Student: The target is a TusA family sulfurtransferase from Segnochrobactrum spirostomi: MQADAPLLDLLGLRCPLPVMRMRAALAEAAAGSRLVIRVNDPLAAVDIPHACREDGHAARLVTRDGTALTFEVRKRI

The starting nanobody, numbered sequentially, is: QVQLVESGGGLVQAGGSLRLSCAASERISDSPLSGWFRQAPGKEREFVAAISGDGGSTDYADSVKGRFTISRDNNKNTISLQMNSLKPEDTAVYYCAALWQDEDSDEWDAYWHWGQGTQVTVSS

Co-folded model of the target and the binder:
Amino acid sequence: MQADAPLLDLLGLRCPLPVMRMRAALAEAAAGSRLVIRVNDPLAAVDIPHACREDGHAARLVTRDGTALTFEVRKRI
Amino acid sequence: QVQLVESGGGLVQAGGSLRLSCAASERISDSPLSGWFRQAPGKEREFVAAISGDGGSTDYADSVKGRFTISRDNNKNTISLQMNSLKPEDTAVYYCAALWQDEDSDEWDAYWHWGQGTQVTVSS
């Protein structure tokens, strides 16, 4: 049975804080592990996939719920 | 590979209207989220409006609500921004942007693509 990825709930935070929090969490994560991220700042929704590409991680948009966006991120190996 | 091209910018007097258009080289309905951002000289890039890939959900910055309307046309493969009641503070370069990802791949390659921008200038 696969364990659920931890959730980083960043609702209410504005750029640049969501990317900074994501990077801090990924720094502590094991290579290849997943992180689920929720944001509602539209600029953060742009910055999260960009930062992942810069750092070599993978990202996808999983869901939208109103203004809230949920990304999954997988830390590089 | 994805290209976005804006058009429709220009000079307009306060109170006037403009319609911006963004043509995409890939099917825009395959992008789960697209929209418009703007940047005035010496200021940070600002969110303006977004629309979902199916067109069913829209979102607007508070500064433009009631004045701007985002829409999309699947037949023309475009997204548009109707800008009414323009103010001098709406002066900026307007950028079309779209999030793209391959839903069938485990590559998780979400990334935003941007147009080159179109200038909107509102004179008082």
């Amino acid at each position: 049975m696969q364990a659920d990825a931890p959730l980083l709930d960043l609702l209410g935070l504005r750029c640049p804080l969501p990317v900074m929090r994501m990077r801090a969490a990924l720094a502590e994560a094991a290579a290849g592990s997943r992180l689920v991220i929720r944001v509602n700042d539209p600029l953060a929704a742009v910055d999260i996939p960009h930062a992942c590409r810069e750092d070599g991680h993978a990202a996808r948009l999983v869901t939208r719920d109103g203004t809230a966006l949920t990304f999954e991120v997988r830390k590089r190996i | 590979q994805v290209q976005l091209v804006e058009s429709g910018g220009g000079l307009v007097q306060a109170g006037g209207s403009l319609r911006l258009s963004c043509a995409a080289s890939e099917r825009i309905s395959d992008s789960p989220l697209s929209g418009w951002f703007r940047q005035a000289p010496g200021k940070e890039r600002e969110f303006v409006a977004a629309i979902s890939g199916d067109g069913g959900s829209t979102d607007y910055a508070d500064s433009v609500k009631g004045r701007f309307t985002i829409s999309r046309d699947n037949n023309k493969n475009t997204i548009s921004l109707q800008m009414n009641s323009l103010k001098p503070e709406d002066t900026a370069v307007y950028y079309c942007a779209a999030l793209w990802q391959d839903e069938d791949s485990d590559e998780w390659d979400a990334y935003w693509h941007w147009g080159q921008g179109t200038q909107v200038t509102v004179s008082s």

Where do they meet?

Tutor: The binder's CDR3 lies along the target strand carrying Ala59, Arg60 and Leu61. CDR1 and CDR2 sit near target Arg64, while framework aromatics cover target Pro42, Leu43 and Val46. Every structure and outcome here is computed, with no laboratory measurement behind it. Each mutant is compared with the incumbent, the best design so far.

Student: Take Ser52Thr, Leu99Arg and Asp106Pro. Ser52 touches target Arg64, Leu99 touches target Leu61, and Asp106 salt-bridges target Arg74. Is the association less stable?

Tutor: Yes, far less, in the prediction. No reliable binding arrangement emerges. A charge against leucine or the removal of a salt bridge could hurt, but the mutations aren't separable.

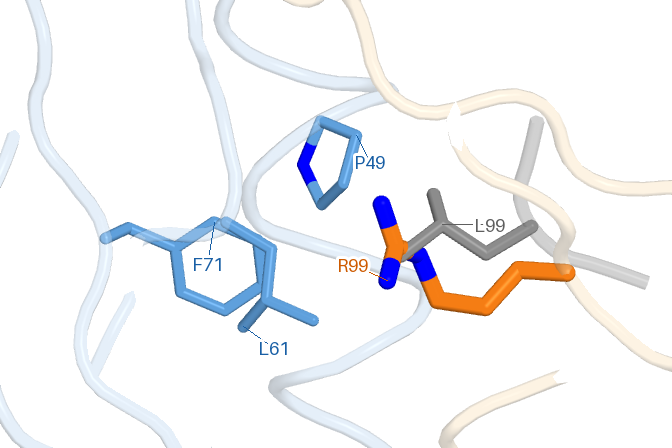
Leu99Arg near target Pro49, Leu61 and Phe71, with the old side chain gray, the new one orange and target residues blue. Only one of the repeated predictions is pictured each time, with dashes for its possible hydrogen bonds; a bond that most other predictions lack is treated as absent in the text.

Student: In CDR3, Asp109 hydrogen-bonds to target Ala59, backbone to backbone. Does Asp109Tyr weaken the interaction?

Tutor: Yes, it is predicted to. Tyrosine only grazes target Arg53 and Ala59, the backbone bond disappears, and binder Ala110 leaves target Arg60. The ring may disturb the pairing with the strand.

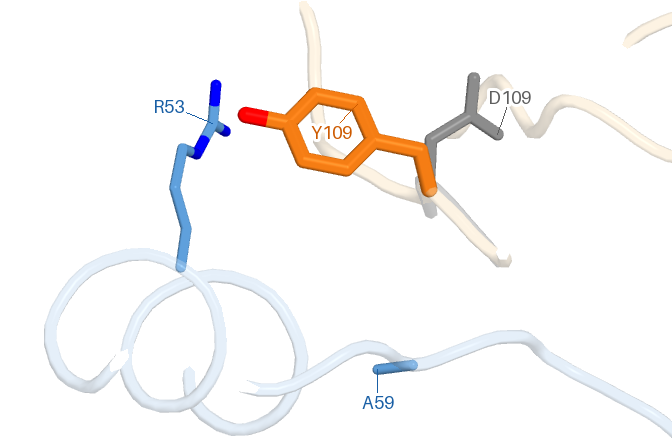
Asp109Tyr with target Arg53 and Ala59.

Student: Glu107 just brushes target Ala58 and Arg74. Would you keep Glu107Phe or drop it?

Tutor: Drop it; predicted binding suffers. Phenylalanine finds no lasting contact, and binder Ser57 loses its hydrogen bond to target Arg64. An acid may suit this arginine-rich surface better.

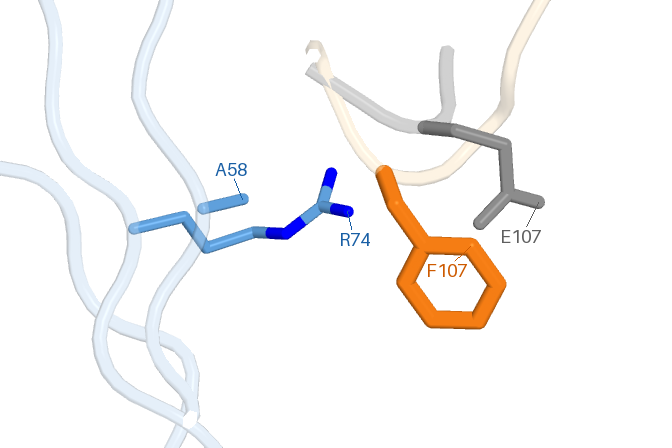
Glu107Phe with target Ala58 and Arg74.

Student: What about Gln101Leu, Asp109Arg and Tyr111Asp? Gln101 touches target Arg60 and hydrogen-bonds to target Leu61's backbone, Asp109 pairs with target Ala59, and Tyr111 rests on target His50 and Arg53. Does this bind more tightly?

Tutor: No; modelled binding is far weaker, and the complex is uncertain. Leucine cannot make glutamine's side-chain hydrogen bond, and arginine brings positive charge toward target arginines. Either could contribute.

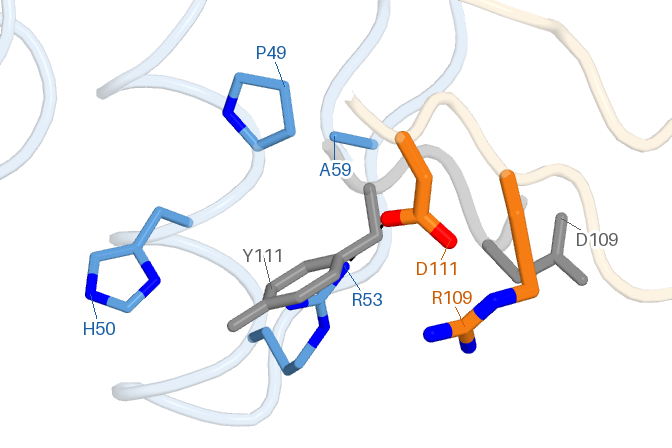
Asp109Arg and Tyr111Asp with target Pro49, His50, Arg53 and Ala59.

Student: Gly53, in CDR2, has no regular target contact. Is Gly53Asp a stronger or weaker binder?

Tutor: Stronger, by prediction, so it becomes the incumbent. Asp53 salt-bridges target Arg64, and binder Pro32 gains a backbone hydrogen bond to that arginine. The charge pairing apparently outweighs hydrogen bonds lost at binder Ser57, Asp106 and Trp108.

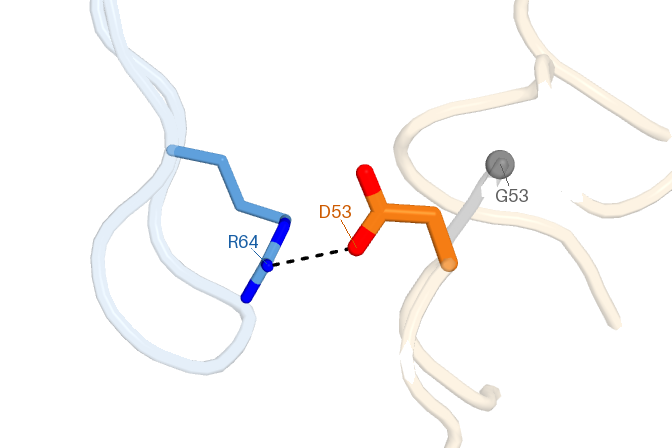
Gly53Asp with target Arg64.

Student: Now Ser52Gly, Ala110Tyr and Tyr111Leu. Ser52 touches target Arg64, Ala110 pairs with target Ala59 and touches Arg60, and Tyr111 meets target His50 and Arg53. Is the association less stable?

Tutor: Yes, predicted stability falls sharply, with no convincing placement of the binder. Tyrosine may be too large so near the strand, though the other mutations could share the blame.

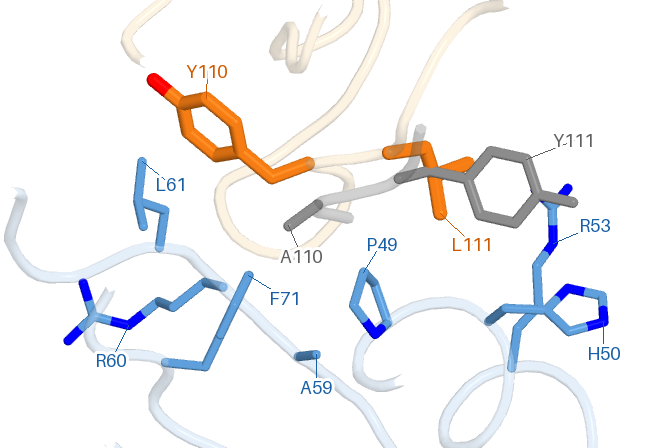
Ala110Tyr and Tyr111Leu with target Pro49, His50, Arg53, Ala59 and Arg60.

Student: Pro32, in CDR1, contacts target Leu61 and Arg64. Trp112 covers target Ala45 and Val46, hydrogen-bonding to Ala45's backbone. Do Pro32Gly and Trp112Phe weaken the interaction?

Tutor: Yes, greatly, as modelled. Glycine hardly reaches the target. Phenylalanine keeps the packing but lacks tryptophan's NH for the hydrogen bond. A floppier CDR1 and the missing bond are both plausible causes.

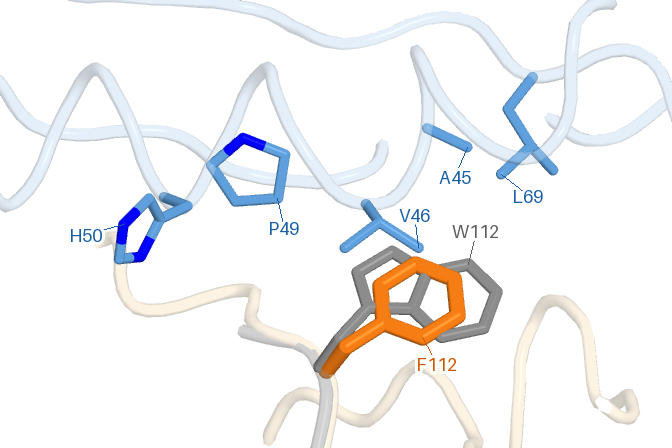
Trp112Phe with target Ala45, Val46 and Pro49.

Student: Ala110 lies against target Ala59 and Arg60. Keep or drop Ala110Asp?

Tutor: Drop it; predicted binding suffers badly, and no dependable complex forms. Despite the arginine, target Pro49, Leu61 and Phe71 make this spot largely nonpolar, so burying a charge is probably costly.

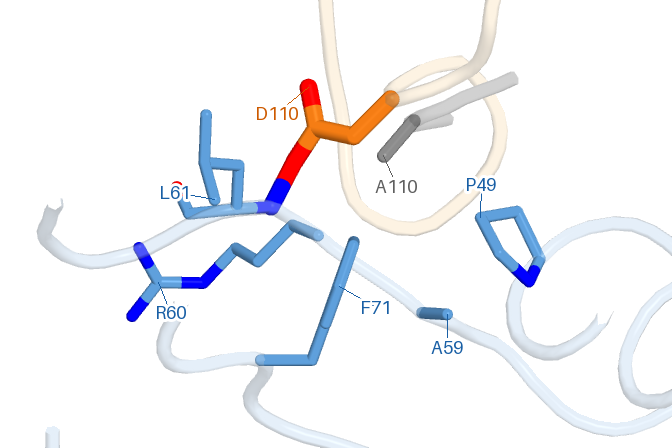
Ala110Asp with target Pro49, Ala59, Arg60, Leu61 and Phe71.

Student: Asp54 salt-bridges target Arg64, and Gln101 engages target Arg60 and Leu61. Do Asp54Trp and Gln101Asn give tighter binding?

Tutor: No; much weaker binding is expected. Tryptophan loses the bridge and finds no replacement. Asparagine, one carbon shorter than glutamine, seems unable to reach target Leu61's backbone. Either loss could dominate.

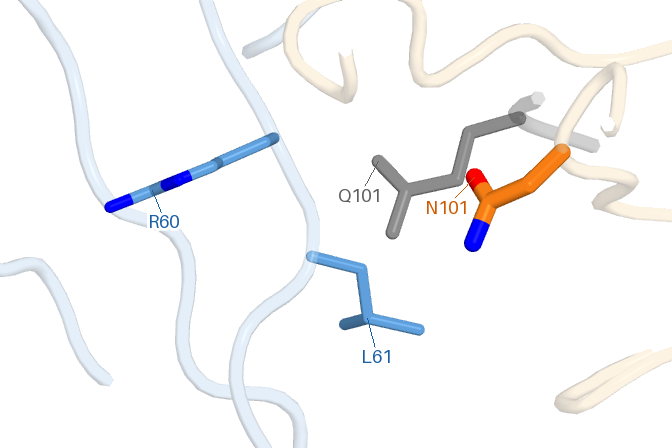
Gln101Asn with target Arg60 and Leu61.

Student: Leu33 sits on target Thr67 and Leu69, and Ser57 on target Gly66. Is Leu33Tyr with Ser57Asp stronger or weaker?

Tutor: Neither; it is predicted about on par, and the incumbent stays. Tyrosine touches target Arg64 and Leu69, while Asp57 adds a salt bridge to Arg64. The mutations may offset each other, or both matter little.

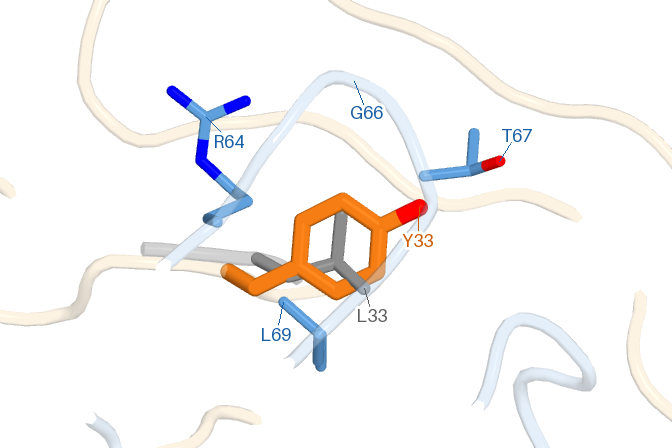
Leu33Tyr with target Arg64, Gly66, Thr67 and Leu69.

Student: Pro32 touches target Leu61, and its backbone bonds to target Arg64. Does Pro32Asp make the association less stable?

Tutor: Yes, computed stability declines. Aspartate still touches Leu61, but the Arg64 bond goes, and binder Leu33 leaves target Thr67 and Leu69. CDR3's added hydrogen bonds don't compensate. As with glycine, CDR1 may miss proline's rigidity.

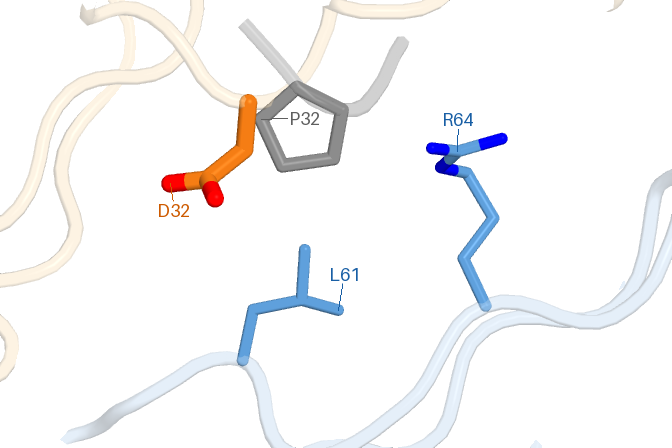
Pro32Asp with target Leu61 and Arg64.

Student: Ser52 touches target Arg64, and Ala110 meets target Ala59 and Arg60. Do Ser52Thr and Ala110Val weaken the interaction?

Tutor: No, the predicted interaction tightens, and both enter the incumbent. Threonine adds contact with target Thr67. Valine keeps the backbone pairing and reaches target Pro49 and Phe71, while binder Asp109 gains a salt bridge to target Arg53. Slightly larger, uncharged side chains seem to fill gaps, though neither earns sole credit.

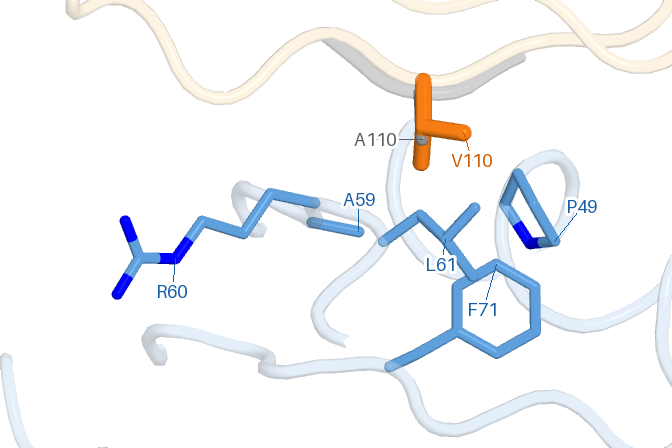
Ala110Val with target Pro49, Ala59, Arg60 and Phe71.

Student: Trp100, in CDR3, makes no lasting target contact. Keep or drop Trp100Phe?

Tutor: Either way; predicted binding hardly shifts, so the incumbent stands. Phenylalanine also stays clear of the target, which probably explains it.

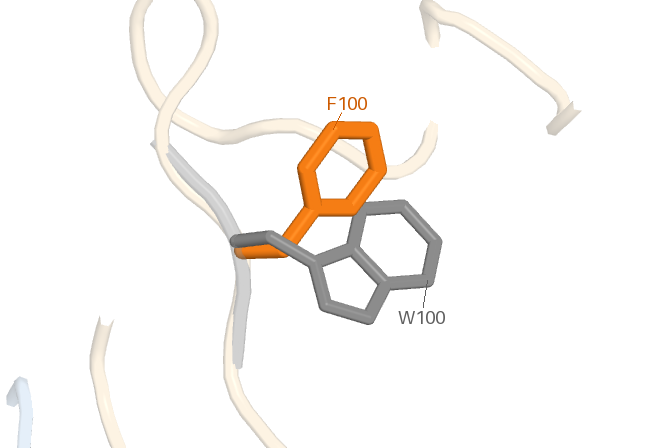
Trp100Phe, with no target residue close enough to draw.

Student: Suppose Trp100Phe comes with Glu103Asp and Tyr111Ala. Neither Trp100 nor Glu103 steadily touches the target, and Tyr111 now only skims target Pro49 and Arg53. Does this bind more tightly?

Tutor: Yes, it is predicted to, and all three carry forward. Phe100 and Asp103 remain off the target, and Ala111 grazes target Arg53. Binder Leu99 regains packing on target Phe71, but Asp109's salt bridge and Pro32's hydrogen bond go. The contacts don't clearly explain the gain. Since Trp100Phe alone was neutral, the other mutations probably matter.

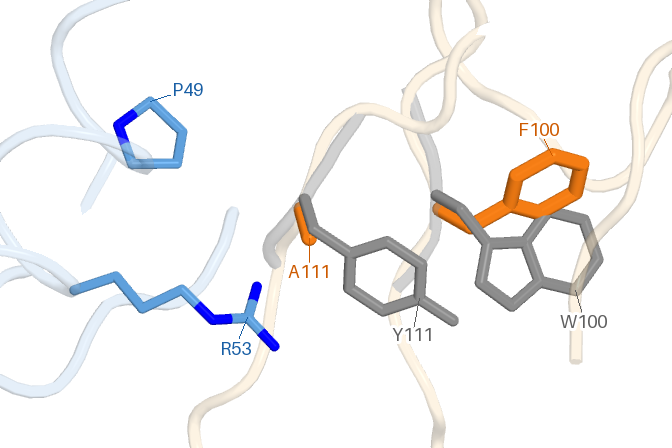
Tyr111Ala and Trp100Phe with target Pro49 and Arg53.

Student: Thr52 rests against target Arg64 and Thr67. Is Thr52Asp stronger or weaker?

Tutor: Far weaker, the prediction says. Aspartate salt-bridges Arg64, but loses Thr67, and binder Asp54 loses its own bridge. Three consecutive acids probably crowd one another around a single arginine.

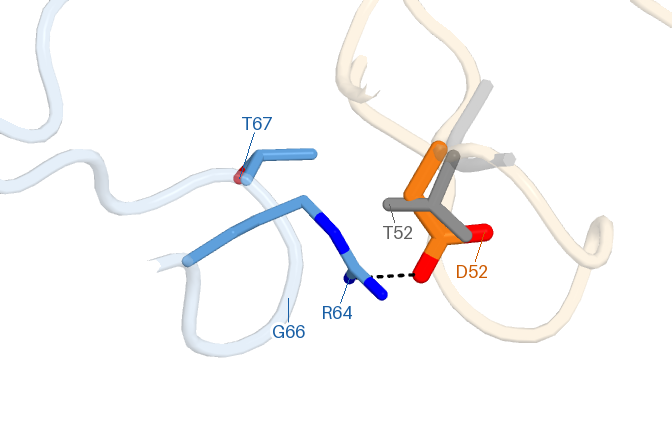
Thr52Asp with target Arg64, Gly66 and Thr67.

Student: And Thr52Asp with Asp109Trp, where Thr52 has those same contacts and Asp109 pairs with target Ala59? Is the association less stable?

Tutor: Yes, much less, as computed. Asp52 again displaces Asp54's bridge. Tryptophan leans on target Arg53 but gives up the backbone bond, as tyrosine did. Thr52Asp already does great harm alone, so tryptophan's share is unclear.

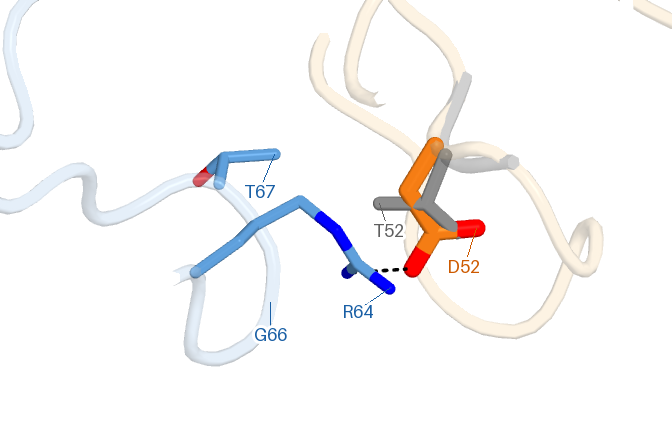
Thr52Asp with target Arg64, Gly66 and Thr67.

Student: Leu33 touches target Thr67 and Leu69, Ser57 target Gly66, and Asp59 target Thr67. Do Leu33Phe, Ser57Thr and Asp59Ser weaken the interaction?

Tutor: Yes, weakening is predicted. Phe33 and Thr57 keep the same partners, but Ser59 scarcely reaches Thr67, and binder Thr52 loses it. Looser packing around that threonine may be responsible.

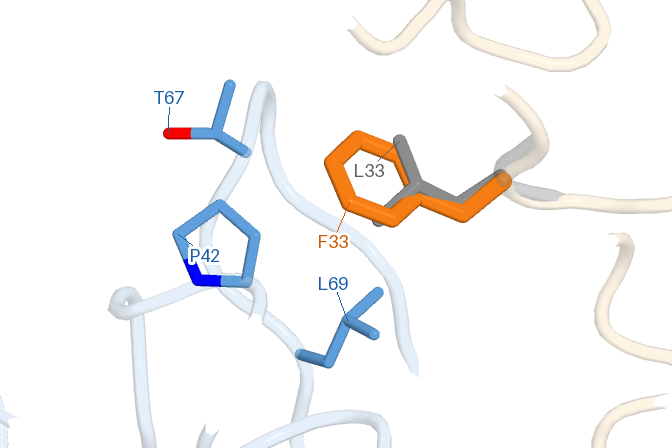
Leu33Phe with target Pro42, Thr67 and Leu69.

Student: Consider Leu33Tyr, Thr52Ser and Ala111Val. Leu33 meets target Thr67 and Leu69, Thr52 target Arg64 and Thr67, and Ala111 brushes target Arg53. Keep or drop?

Tutor: Drop it; modelled binding suffers greatly. Tyrosine adds contact with Arg64 and valine presses on Arg53, but serine loses Thr67, and binder Leu99 leaves target Phe71. Those losses may matter, though no single mutation can be blamed.

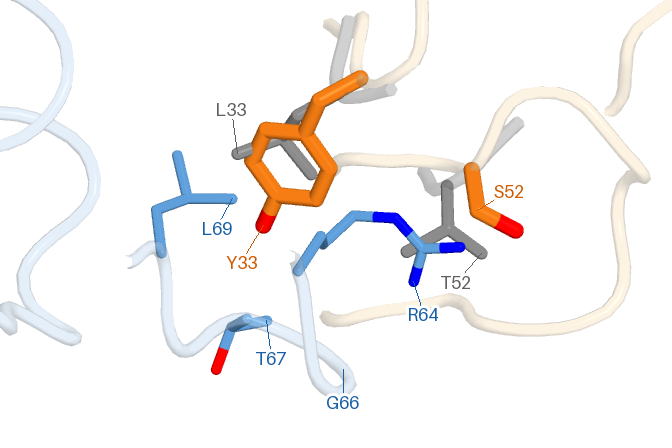
Leu33Tyr and Thr52Ser with target Arg64, Gly66, Thr67 and Leu69.

Student: With Leu33 on target Thr67 and Leu69, does Leu33His bind more tightly?

Tutor: No; predicted binding is far weaker. Histidine keeps both partners, and hydrogen bonds appear elsewhere, so the contacts don't explain it. Perhaps its polar ring suits this patch less well than leucine or the more hydrophobic tyrosine.

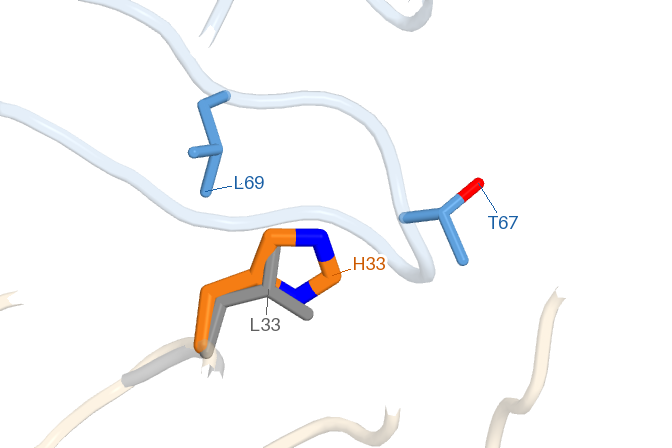
Leu33His with target Thr67 and Leu69.

Student: Which design comes out best?

Tutor: The one carrying Ser52Thr, Gly53Asp, Trp100Phe, Glu103Asp, Ala110Val and Tyr111Ala. It is predicted to bind far better than the start, with a confidently modelled interface: QVQLVESGGGLVQAGGSLRLSCAASERISDSPLSGWFRQAPGKEREFVAAITDDGGSTDYADSVKGRFTISRDNNKNTISLQMNSLKPEDTAVYYCAALFQDDDSDEWDVAWHWGQGTQVTVSS

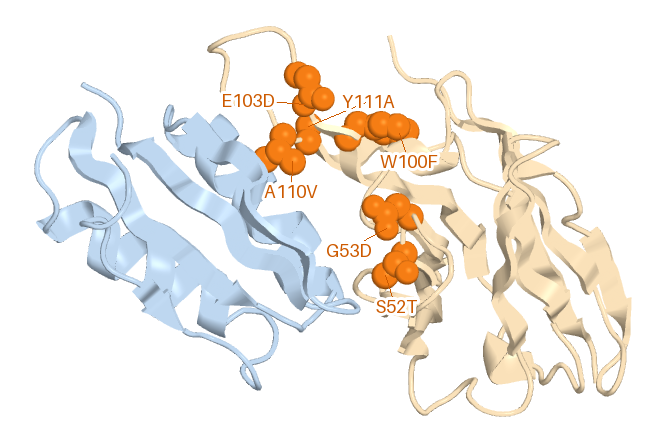
The final complex, target pale blue and binder pale orange, with side chains that differ from the start as orange spheres.

Student: So what does this target want from a binder?

Tutor: The predictions favor acids at binder positions 53 and 54 for target Arg64, beside a small neutral threonine at 52 that reaches target Thr67. In CDR1, they favor rigid Pro32 on target Leu61 and nonpolar Leu33 on target Thr67 and Leu69.

In CDR3, they favor Asp109 and Val110 pairing with target Ala59's backbone, with valine filling the space by target Pro49 and Phe71. Gln101 and Trp112 supply hydrogen bonds to the target backbone, though neither was changed alone. Binder Trp108 spreads across the target strands, and Phe37, Phe47 and Trp114 cover the helix, but these went untested. Position 100 accepts either aromatic tried, and 111 needs no large side chain.

They argue against aspartate at 32, 52 or 110, histidine at 33, phenylalanine at 107 and bulky rings at 109. A new salt bridge can still be a poor trade when it displaces an existing one and sacrifices packing.